# Mutating a minibinder against a Chromobacterium DUF2628 protein

The target is a DUF2628 domain-containing protein from Chromobacterium, and the sequence used may represent just one domain.

Target sequence: MVILGGSMHSWKLYSVNGKSIVALKEGMNWFAFFFGGAWAFFHRLYWQGAVGVLLAILLNGFLEFHPFLGLVLGLLVSSIYGFYANVWRGKSLLKKGYVNDQTLRAKSSRDAIVEYKRIVEGLSIGRGF

The binding site is largely helical and rich in aromatic and aliphatic side chains, with polar and basic residues in and around it. The binder is a 63-residue minibinder that meets this surface with two helices.

Starting binder sequence: MSPSEERKEEFTEELDQFIEEFLEEFVEEASFGEIFEVFFLRQKFGPVFDFLFLFLIFFYELQ

Co-folded model of the target and the binder:
């Protein structure tokens, strides 16, 4: 489906030999914001996952006694996970041998990956194989 | 990296992209009250949702 009026984002492109390409958005990761520690475990970020699940349990208990403060603290924790998620993923990818080749502006990760492939193919042709 | 691990990583990235696009659309289209309700429910039932999601992740990793 073509999405009209979507926002442009900056994407950091990570690649290994041009075959395995991951695009990470610079800015908020809403999956991580809403899912917190569970999101971290999904990406095998075990430390961030364990801390996030522990915080969710503590804040759930804390919410019973101090609902307003609990919600504010929960928002803070969720915001930390949302804003730092892609930094943590980027560091993990670098440890796996990915190279952060460039940053592209696009409306989606798919568009960023397509444009990155075109650039890499263009450079290969231009360099005379 | 084994072929099965490569497929899991590709599926993980595809699912992540789908969920992020869905949530981004939700945040852009929803009213502030709707966003607050979702966040409040996530906080109130946070451990339950975390447990269920971790169970699904664990089962997925066994495949």
């Amino acid at each position: 489906m073509v999405i009209l009026g979507g926002s442009m984002h900056s994407w950091k492109l990570y690649s290994v030999n041009g075959k395995s390409i991951v695009a990470l958005k610079e800015g908020m990761n809403w999956f991580a914001f809403f899912f917190g520690g569970a999101w971290a475990f999904f990406h095998r970020l075990y430390w961030q996952g364990a801390v996030g699940v522990l915080l969710a349990i503590l804040l759930n208990g804390f919410l019973e006694f101090h609902p307003f403060l609990g919600l504010v603290l929960g928002l803070l924790v969720s915001s930390i996970y949302g804003f730092y998620a892609n930094v943590w993923r980027g560091k993990s990818l670098l440890k796996k041998g990915y190279v952060n080749d460039q940053t592209l502006r696009a409306k989606s990760s798919r568009d960023a990956i397509v444009e990155y492939k075109r650039i890499v193919e263009g450079l290969s042709i231009g360099r005379g194989f | 990296m084994s072929p099965s691990e490569e497929r899991k990583e590709e599926f993980t990235e595809e699912l992540d992209q789908f969920i992020e696009e869905f949530l981004e659309e939700f945040v852009e289209e929803a009213s502030f009250g709707e966003i607050f309700e979702v966040f409040f429910l996530r906080q109130k039932f946070g451990p339950v949702f975390d447990f269920l999601f971790l169970f699904l992740i664990f089962f997925y990793e066994l495949q």

Every structure and binding outcome here is computed, not measured. Mutations are always in the binder, and each mutant is built on and compared with the incumbent, the best design so far.

## Mutant 1

Problem: Is the predicted effect of Ile19→Met on affinity enhancing, neutral or detrimental?

Solution: Neutral, so the starting design stays. Ile19, in the first helix, rests against target Phe31. The longer, flexible methionine keeps that contact and also reaches target Phe35, but the extra reach brings no clear benefit here.

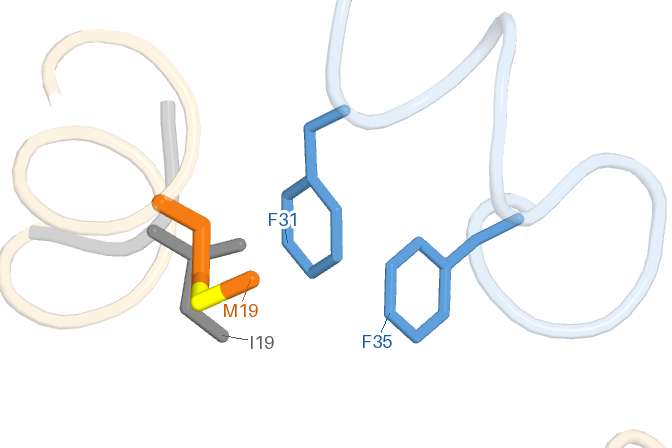
Ile19→Met beside target Phe31 and Phe35, with the old side chain gray, the new one orange and target residues blue. These views use one predicted model apiece and draw its polar contacts as dashes; a bond that most other predictions lack is treated as absent in the text.

## Mutant 2

Problem: Does the model suggest that Leu54→Phe favours binding or disfavours it?

Solution: It disfavours it, and leucine stays. Both side chains lie against target Phe41 from the second helix, so the contacts do not explain the decline. The rigid ring may simply fit less comfortably.

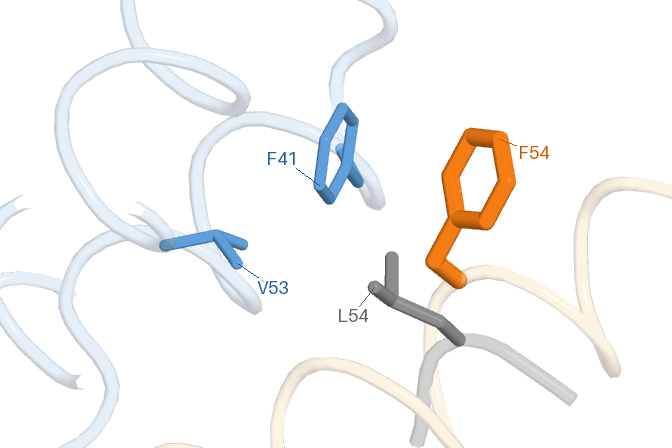
Leu54→Phe with target Phe41 and Val53.

## Mutant 3

Problem: Is Ile19→Ala/Glu24→Asp predicted to make a weaker binder?

Solution: Yes, weaker, and the pair is dropped. Ala19 still touches target Phe31, though with less hydrophobic surface to offer. Asp24 keeps the salt bridge to target Lys25 but loses glutamate's hydrogen bond to target His9 and its contact with target Trp30. Binder Glu20 also lets go of the target backbone. Either shortening could be responsible.

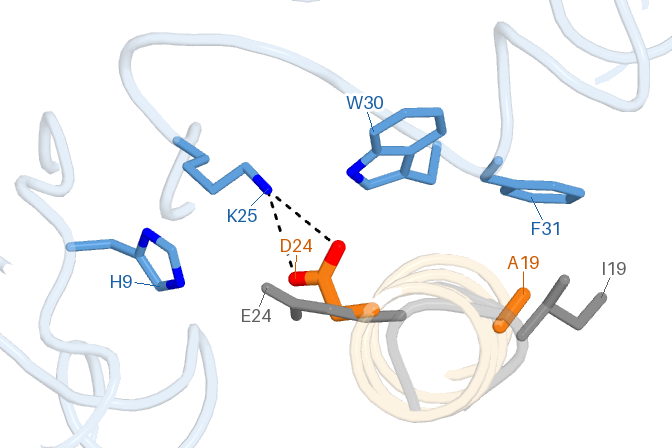
Ile19→Ala/Glu24→Asp with target His9, Lys25, Trp30 and Phe31.

## Mutant 4

Problem: Say we engineer Leu15→Ile/Phe45→Asn into the binder. Is the prediction a gain, a loss or no real change?

Solution: No real change, so neither is kept. Ile15 meets target Phe42 as leucine does. Position 45, in the second helix, only grazes target Asn60 with either side chain, which probably explains why so different a residue is tolerated.

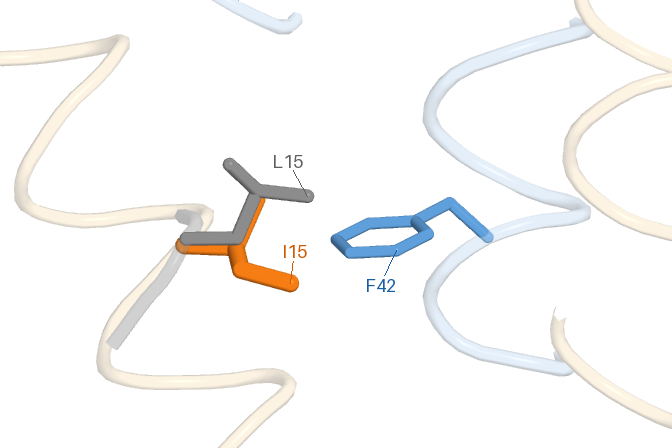
Leu15→Ile beside target Phe42.

## Mutant 5

Problem: If we introduce Leu23→Pro, should we expect the binder to improve?

Solution: No, expect a large decline, and leucine stays. Leu23 nestles among target Trp30, Phe31 and Phe34. The proline mutant yields no reliable model of the complex, so its contacts are unknown. Proline lacks the backbone NH that a helix needs, and it probably distorts the first helix while removing a well-placed hydrophobic side chain.

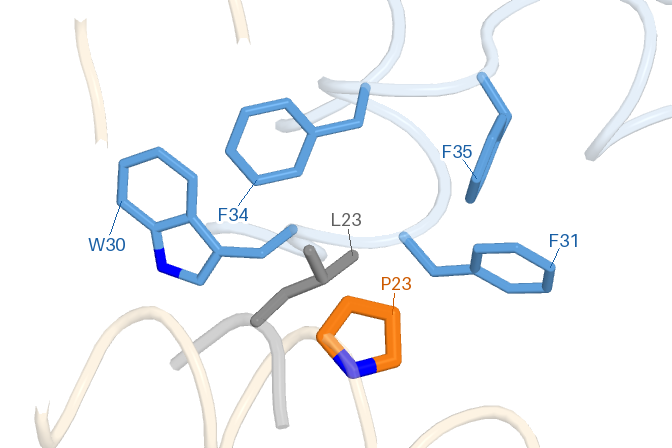
Leu23→Pro with target Trp30, Phe31, Phe34 and Phe35.

## Mutant 6

Problem: Our budget covers only mutants predicted to improve binding. Does Glu20→Lys qualify?

Solution: It does not, as predicted binding goes down. Glu20 forms a salt bridge with target Lys25 and hydrogen bonds to the backbone of target Trp30 and Phe31. Lysine retains only a contact with Phe31. A positive side chain appears ill suited to a spot offering a lysine and backbone NH groups, so the acid stays.

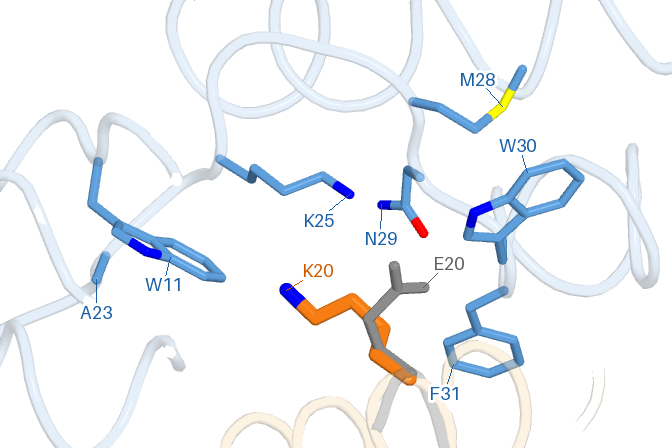
Glu20→Lys near target Lys25, Asn29, Trp30 and Phe31.

## Mutant 7

Problem: Classify the predicted effect of Glu28→Lys on affinity: enhancing, neutral or detrimental?

Solution: Enhancing, and this mutant becomes the incumbent. Glu28, in the first helix, skims target Ser7, and lysine only brushes target Gly5, Gly6 and Ser7. Such faint contacts do not explain the gain. Reducing the crowding of negative charge on this very acidic helix may help.

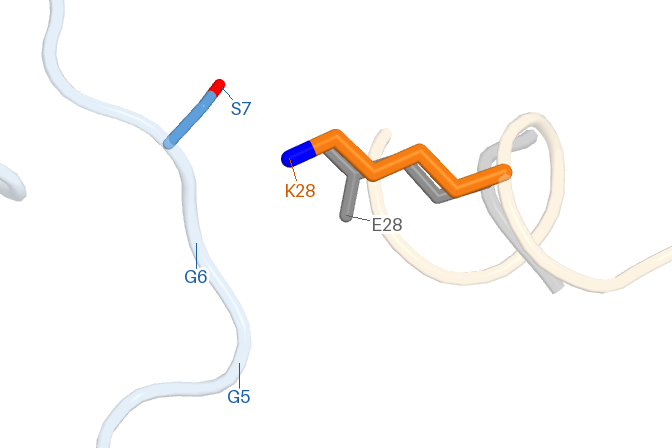
Glu28→Lys beside target Gly5, Gly6 and Ser7.

## Mutant 8

Problem: Is Gln17→Leu expected to favour binding or disfavour it?

Solution: It is expected to disfavour it, so glutamine stays. In the incumbent, Gln17 touches target Ser109 and hydrogen bonds to it. Leucine keeps the contact but cannot form the bond, suggesting that this part of the first helix prefers a polar side chain.

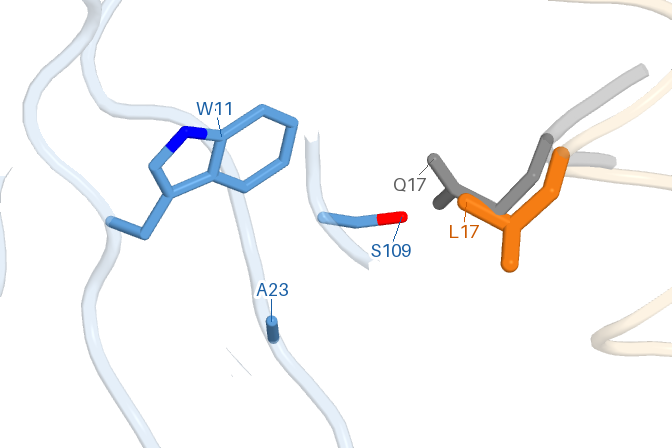
Gln17→Leu with target Trp11, Ala23 and Ser109.

## Mutant 9

Problem: Does Glu9→Ala/Glu13→Lys weaken predicted binding?

Solution: Yes, and both glutamates stay. Early in the first helix, Glu9 pairs with target Arg44 and Glu13 with target Arg89. Ala9 has no lasting contact, and Lys13 merely grazes target Ile113. Although binder Asp16 takes up a salt bridge with Arg89, the lost charge pairs are the likely cost. Their separate shares are unknown.

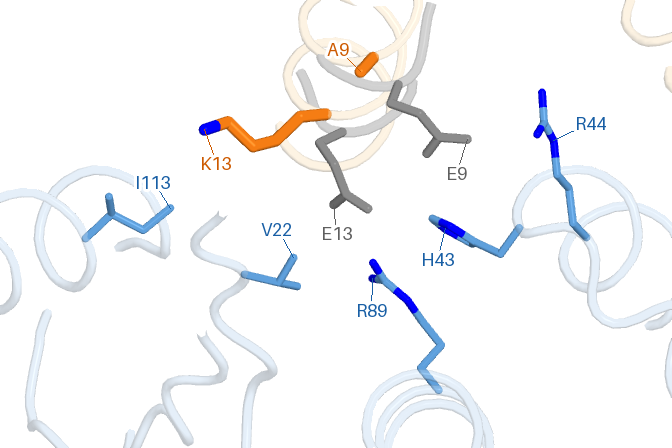
Glu9→Ala/Glu13→Lys with target Arg44, Arg89 and Ile113.

## Mutant 10

Problem: Suppose we build Asp16→Ser/Glu20→Asp. Does the model give a gain, a loss or no real change in binding?

Solution: A gain, and both mutations join Lys28 in the incumbent. Ser16 preserves aspartate's hydrogen bond to target His43 and its contact with target Phe31. Asp20 holds on to target Lys25 and the Trp30 backbone but gives up the Phe31 backbone bond. Binder Gln17 meets target Trp11 and loses its Ser109 hydrogen bond, so that bond is evidently dispensable here. Shorter side chains may seat the helix better, but neither mutation can be credited alone.

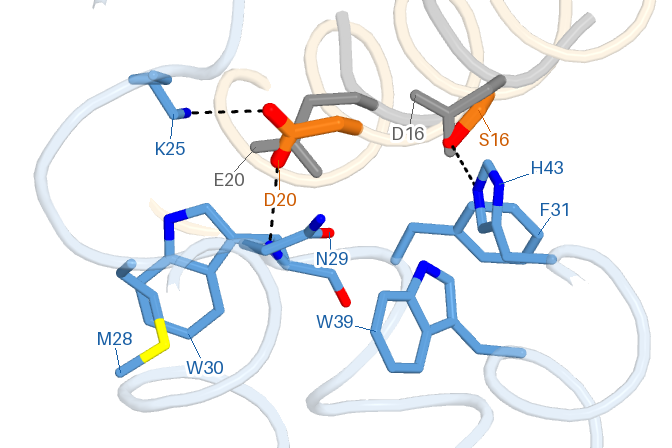
Asp16→Ser/Glu20→Asp with target Lys25, Trp30, Phe31 and His43.

## Mutant 11

Problem: Should we expect Thr12→Ile/Phe59→Leu to improve the binder?

Solution: No, expect a decline, and neither is kept. Ile12 sits against target Phe42 just as threonine does, while position 59 has no stable target contact before or after. Binder Tyr60 loses its contact with Phe42, which hints at disturbed packing, but the contacts do not identify a cause.

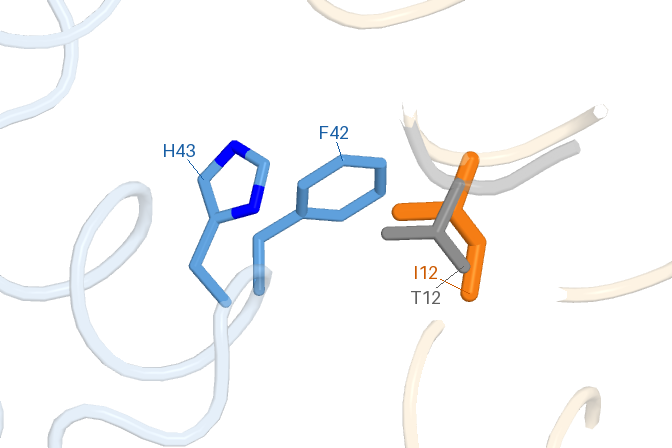
Thr12→Ile beside target Phe42 and His43.

## Mutant 12

Problem: Only mutants with better predicted binding get funded. Does Phe53→Met qualify?

Solution: It does not, because predicted binding falls sharply, and the incumbent stands. Phe53, in the second helix, lies against target Phe35 and Ala38. Methionine keeps Ala38 but leaves Phe35 for target Phe41 and Phe42, while binder Ile57 loses Phe41 and binder Tyr60 loses Phe42. With these neighbours, the flexible chain seems to settle elsewhere and upset the packing.

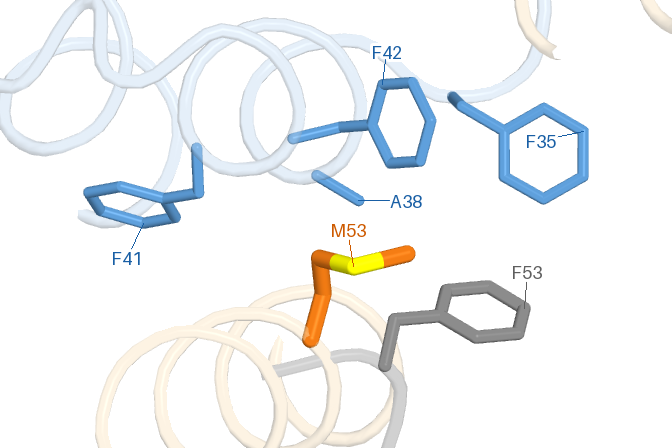
Phe53→Met with target Phe35, Ala38, Phe41 and Phe42.

## Mutant 13

Problem: How should we classify the modelled effect of Phe39→Tyr/Arg42→Glu on affinity: enhancing, neutral or detrimental?

Solution: Strongly detrimental, and the pair is discarded. Binder Phe39 fits against target Phe33, Gly74 and Leu75. Tyrosine stays in that region and adds hydrogen bonds to target Ser78 and the nearby backbone. Binder Arg42 hydrogen bonds to the backbone of target Phe34 and Phe35, whereas glutamate cannot donate to carbonyls and only touches Phe35. Losing those bonds is a plausible cause, although burying tyrosine's hydroxyl could also be costly.

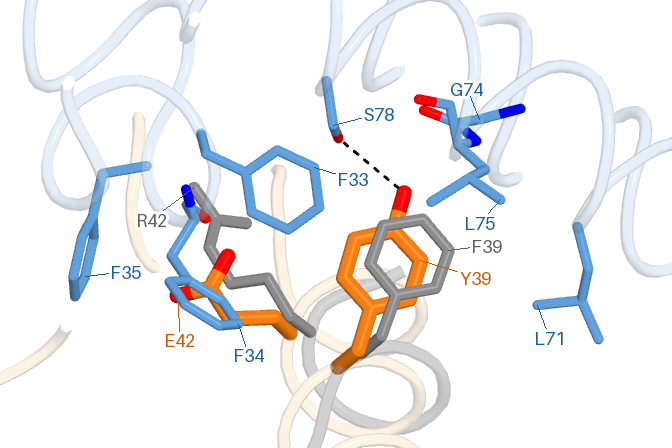
Phe39→Tyr/Arg42→Glu with target Phe33, Phe34, Phe35, Gly74, Leu75 and Ser78.

## Mutant 14

Problem: In the prediction, does Phe40→Tyr/Phe49→Ile favour binding or disfavour it?

Solution: Neither, it seems, so the incumbent is unchanged. Tyr40 keeps phenylalanine's contact with target Leu71 and extends to target Leu63. Phe49 has no consistent partner in the incumbent, and isoleucine only skims target Phe35. Both second-helix positions appear fairly forgiving.

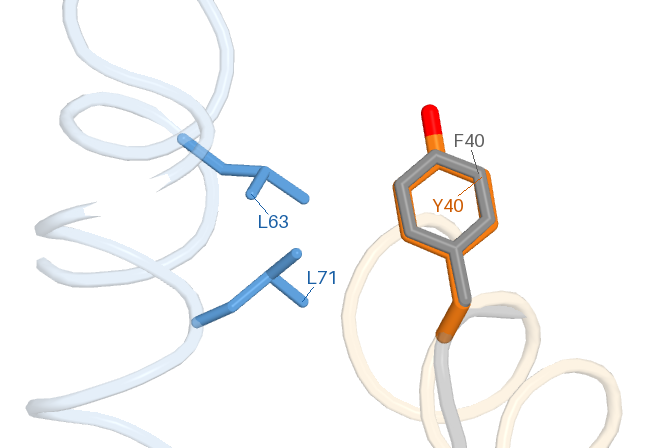
Phe40→Tyr beside target Leu63 and Leu71.

## Mutant 15

Problem: Is the binder expected to be weaker with Asp20→Glu/Asp50→Gln?

Solution: Yes, much weaker, and both aspartates stay. Glu20 recovers its earlier contacts, including the bond to the target Phe31 backbone. Position 50 leaves target Val53 for Ala56 and hydrogen bonds to the backbone of target Phe35 and Ala38. Meanwhile, binder Arg42 loses its bond to the Phe35 backbone. Gln50 may be competing with the arginine, but its effect cannot be separated from that of Glu20.

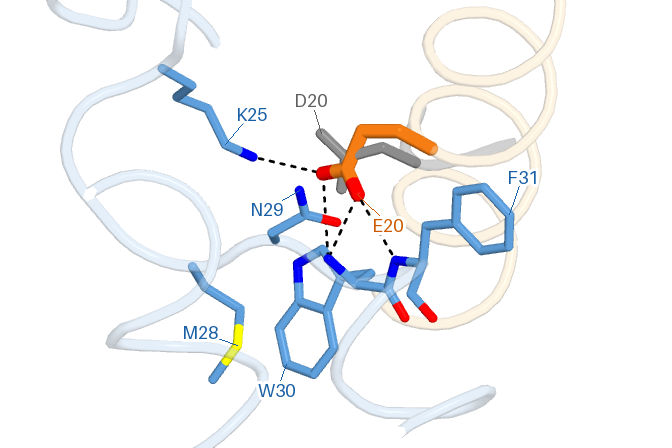
Asp20→Glu with target Lys25, Asn29, Trp30 and Phe31.

## Mutant 16

Problem: Say we engineer in Ile19→Met/Phe53→Met. Is a gain, a loss or no real change in binding predicted?

Solution: A gain, and both methionines enter the incumbent. Met19 adds target Phe35 to isoleucine's contact with target Phe31. Met53 now keeps phenylalanine's partners, target Phe35 and Ala38, and binder Phe26 picks up target Phe34. Met19 alone is neutral in the starting design, and Met53 alone is very damaging in mutant 12. The two therefore seem to cooperate, perhaps by packing around Phe35 from both helices.

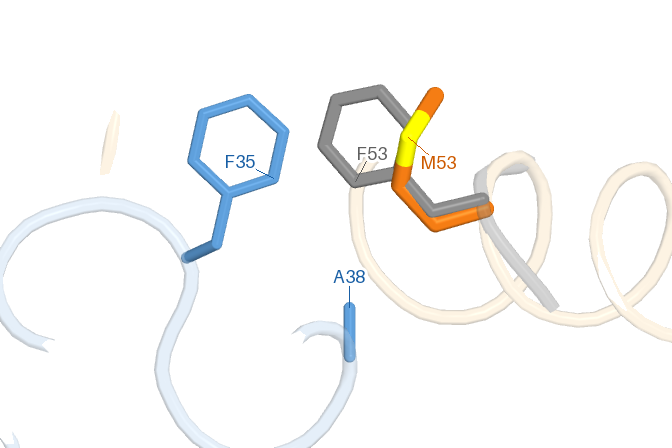
Phe53→Met beside target Phe35 and Ala38.

## Mutant 17

Problem: If we introduce Glu24→Gln, should we expect an improvement?

Solution: No, expect no meaningful change, and glutamate stays. Glutamine keeps the hydrogen bond to target His9 and the contact with target Trp30, and it replaces the salt bridge to target Lys25 with a hydrogen bond. Together with the shorter Asp24 in mutant 3, this suggests that reach matters more than charge here.

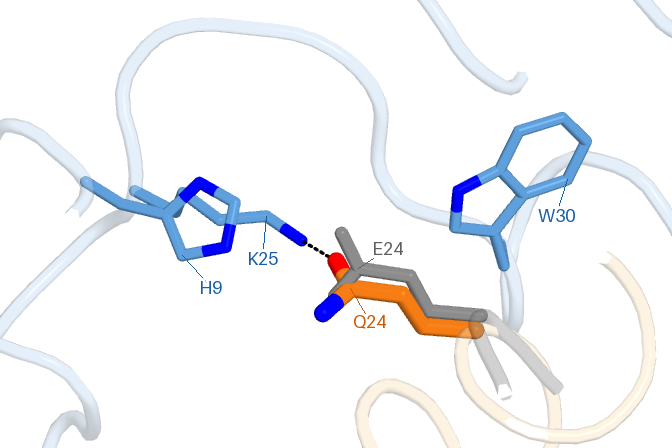
Glu24→Gln with target His9, Lys25 and Trp30.

## The resulting design

The best design is mutant 16, which carries Asp16→Ser/Ile19→Met/Glu20→Asp/Glu28→Lys/Phe53→Met. It is predicted to bind far better than the starting design, and its interface is modelled with confidence.

Final binder sequence: MSPSEERKEEFTEELSQFMDEFLEEFVKEASFGEIFEVFFLRQKFGPVFDFLMLFLIFFYELQ

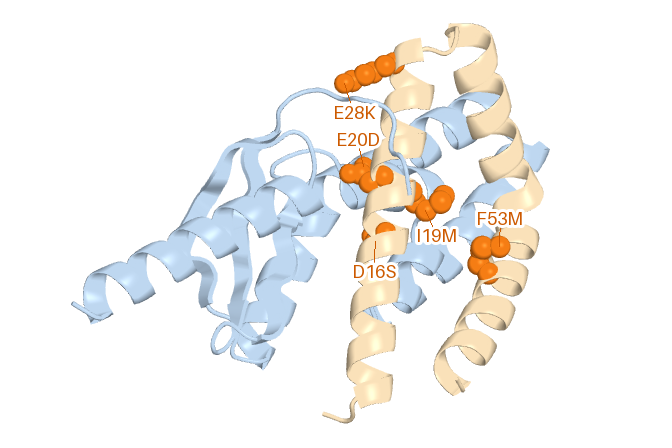
The final complex, with the target pale blue, the binder pale orange and side chains that differ from the start as orange spheres.

## What this target wants

The predictions favour hydrophobic cover for the target's aromatic stretch from Trp30 to Phe42. Binder Met19, Leu23 and Val27 supply it from the first helix, and Phe39, Met53, Leu54 and Ile57 from the second. Methionine at 53 is favoured only alongside methionine at 19.

Around that core, the models favour an acid at binder position 20 for target Lys25 and the Trp30 backbone, with Asp20 and Ser16 the preferred pairing. They also favour polar Gln17, glutamate or glutamine at 24 to reach target His9, and lysine at 28, which hydrogen bonds to target Ser7 in the final model. Binder Glu13, facing target Arg89, and Arg42, bonding to the target backbone, look worth preserving, though neither is tested alone.

The predictions argue against proline at binder position 23, lysine at 20, leucine at 17, phenylalanine at 54, and removing the acids at 9 and 13 together. They also caution against choosing a mutant for its added hydrogen bonds, since those of Tyr39 and Gln50 both accompany large predicted losses.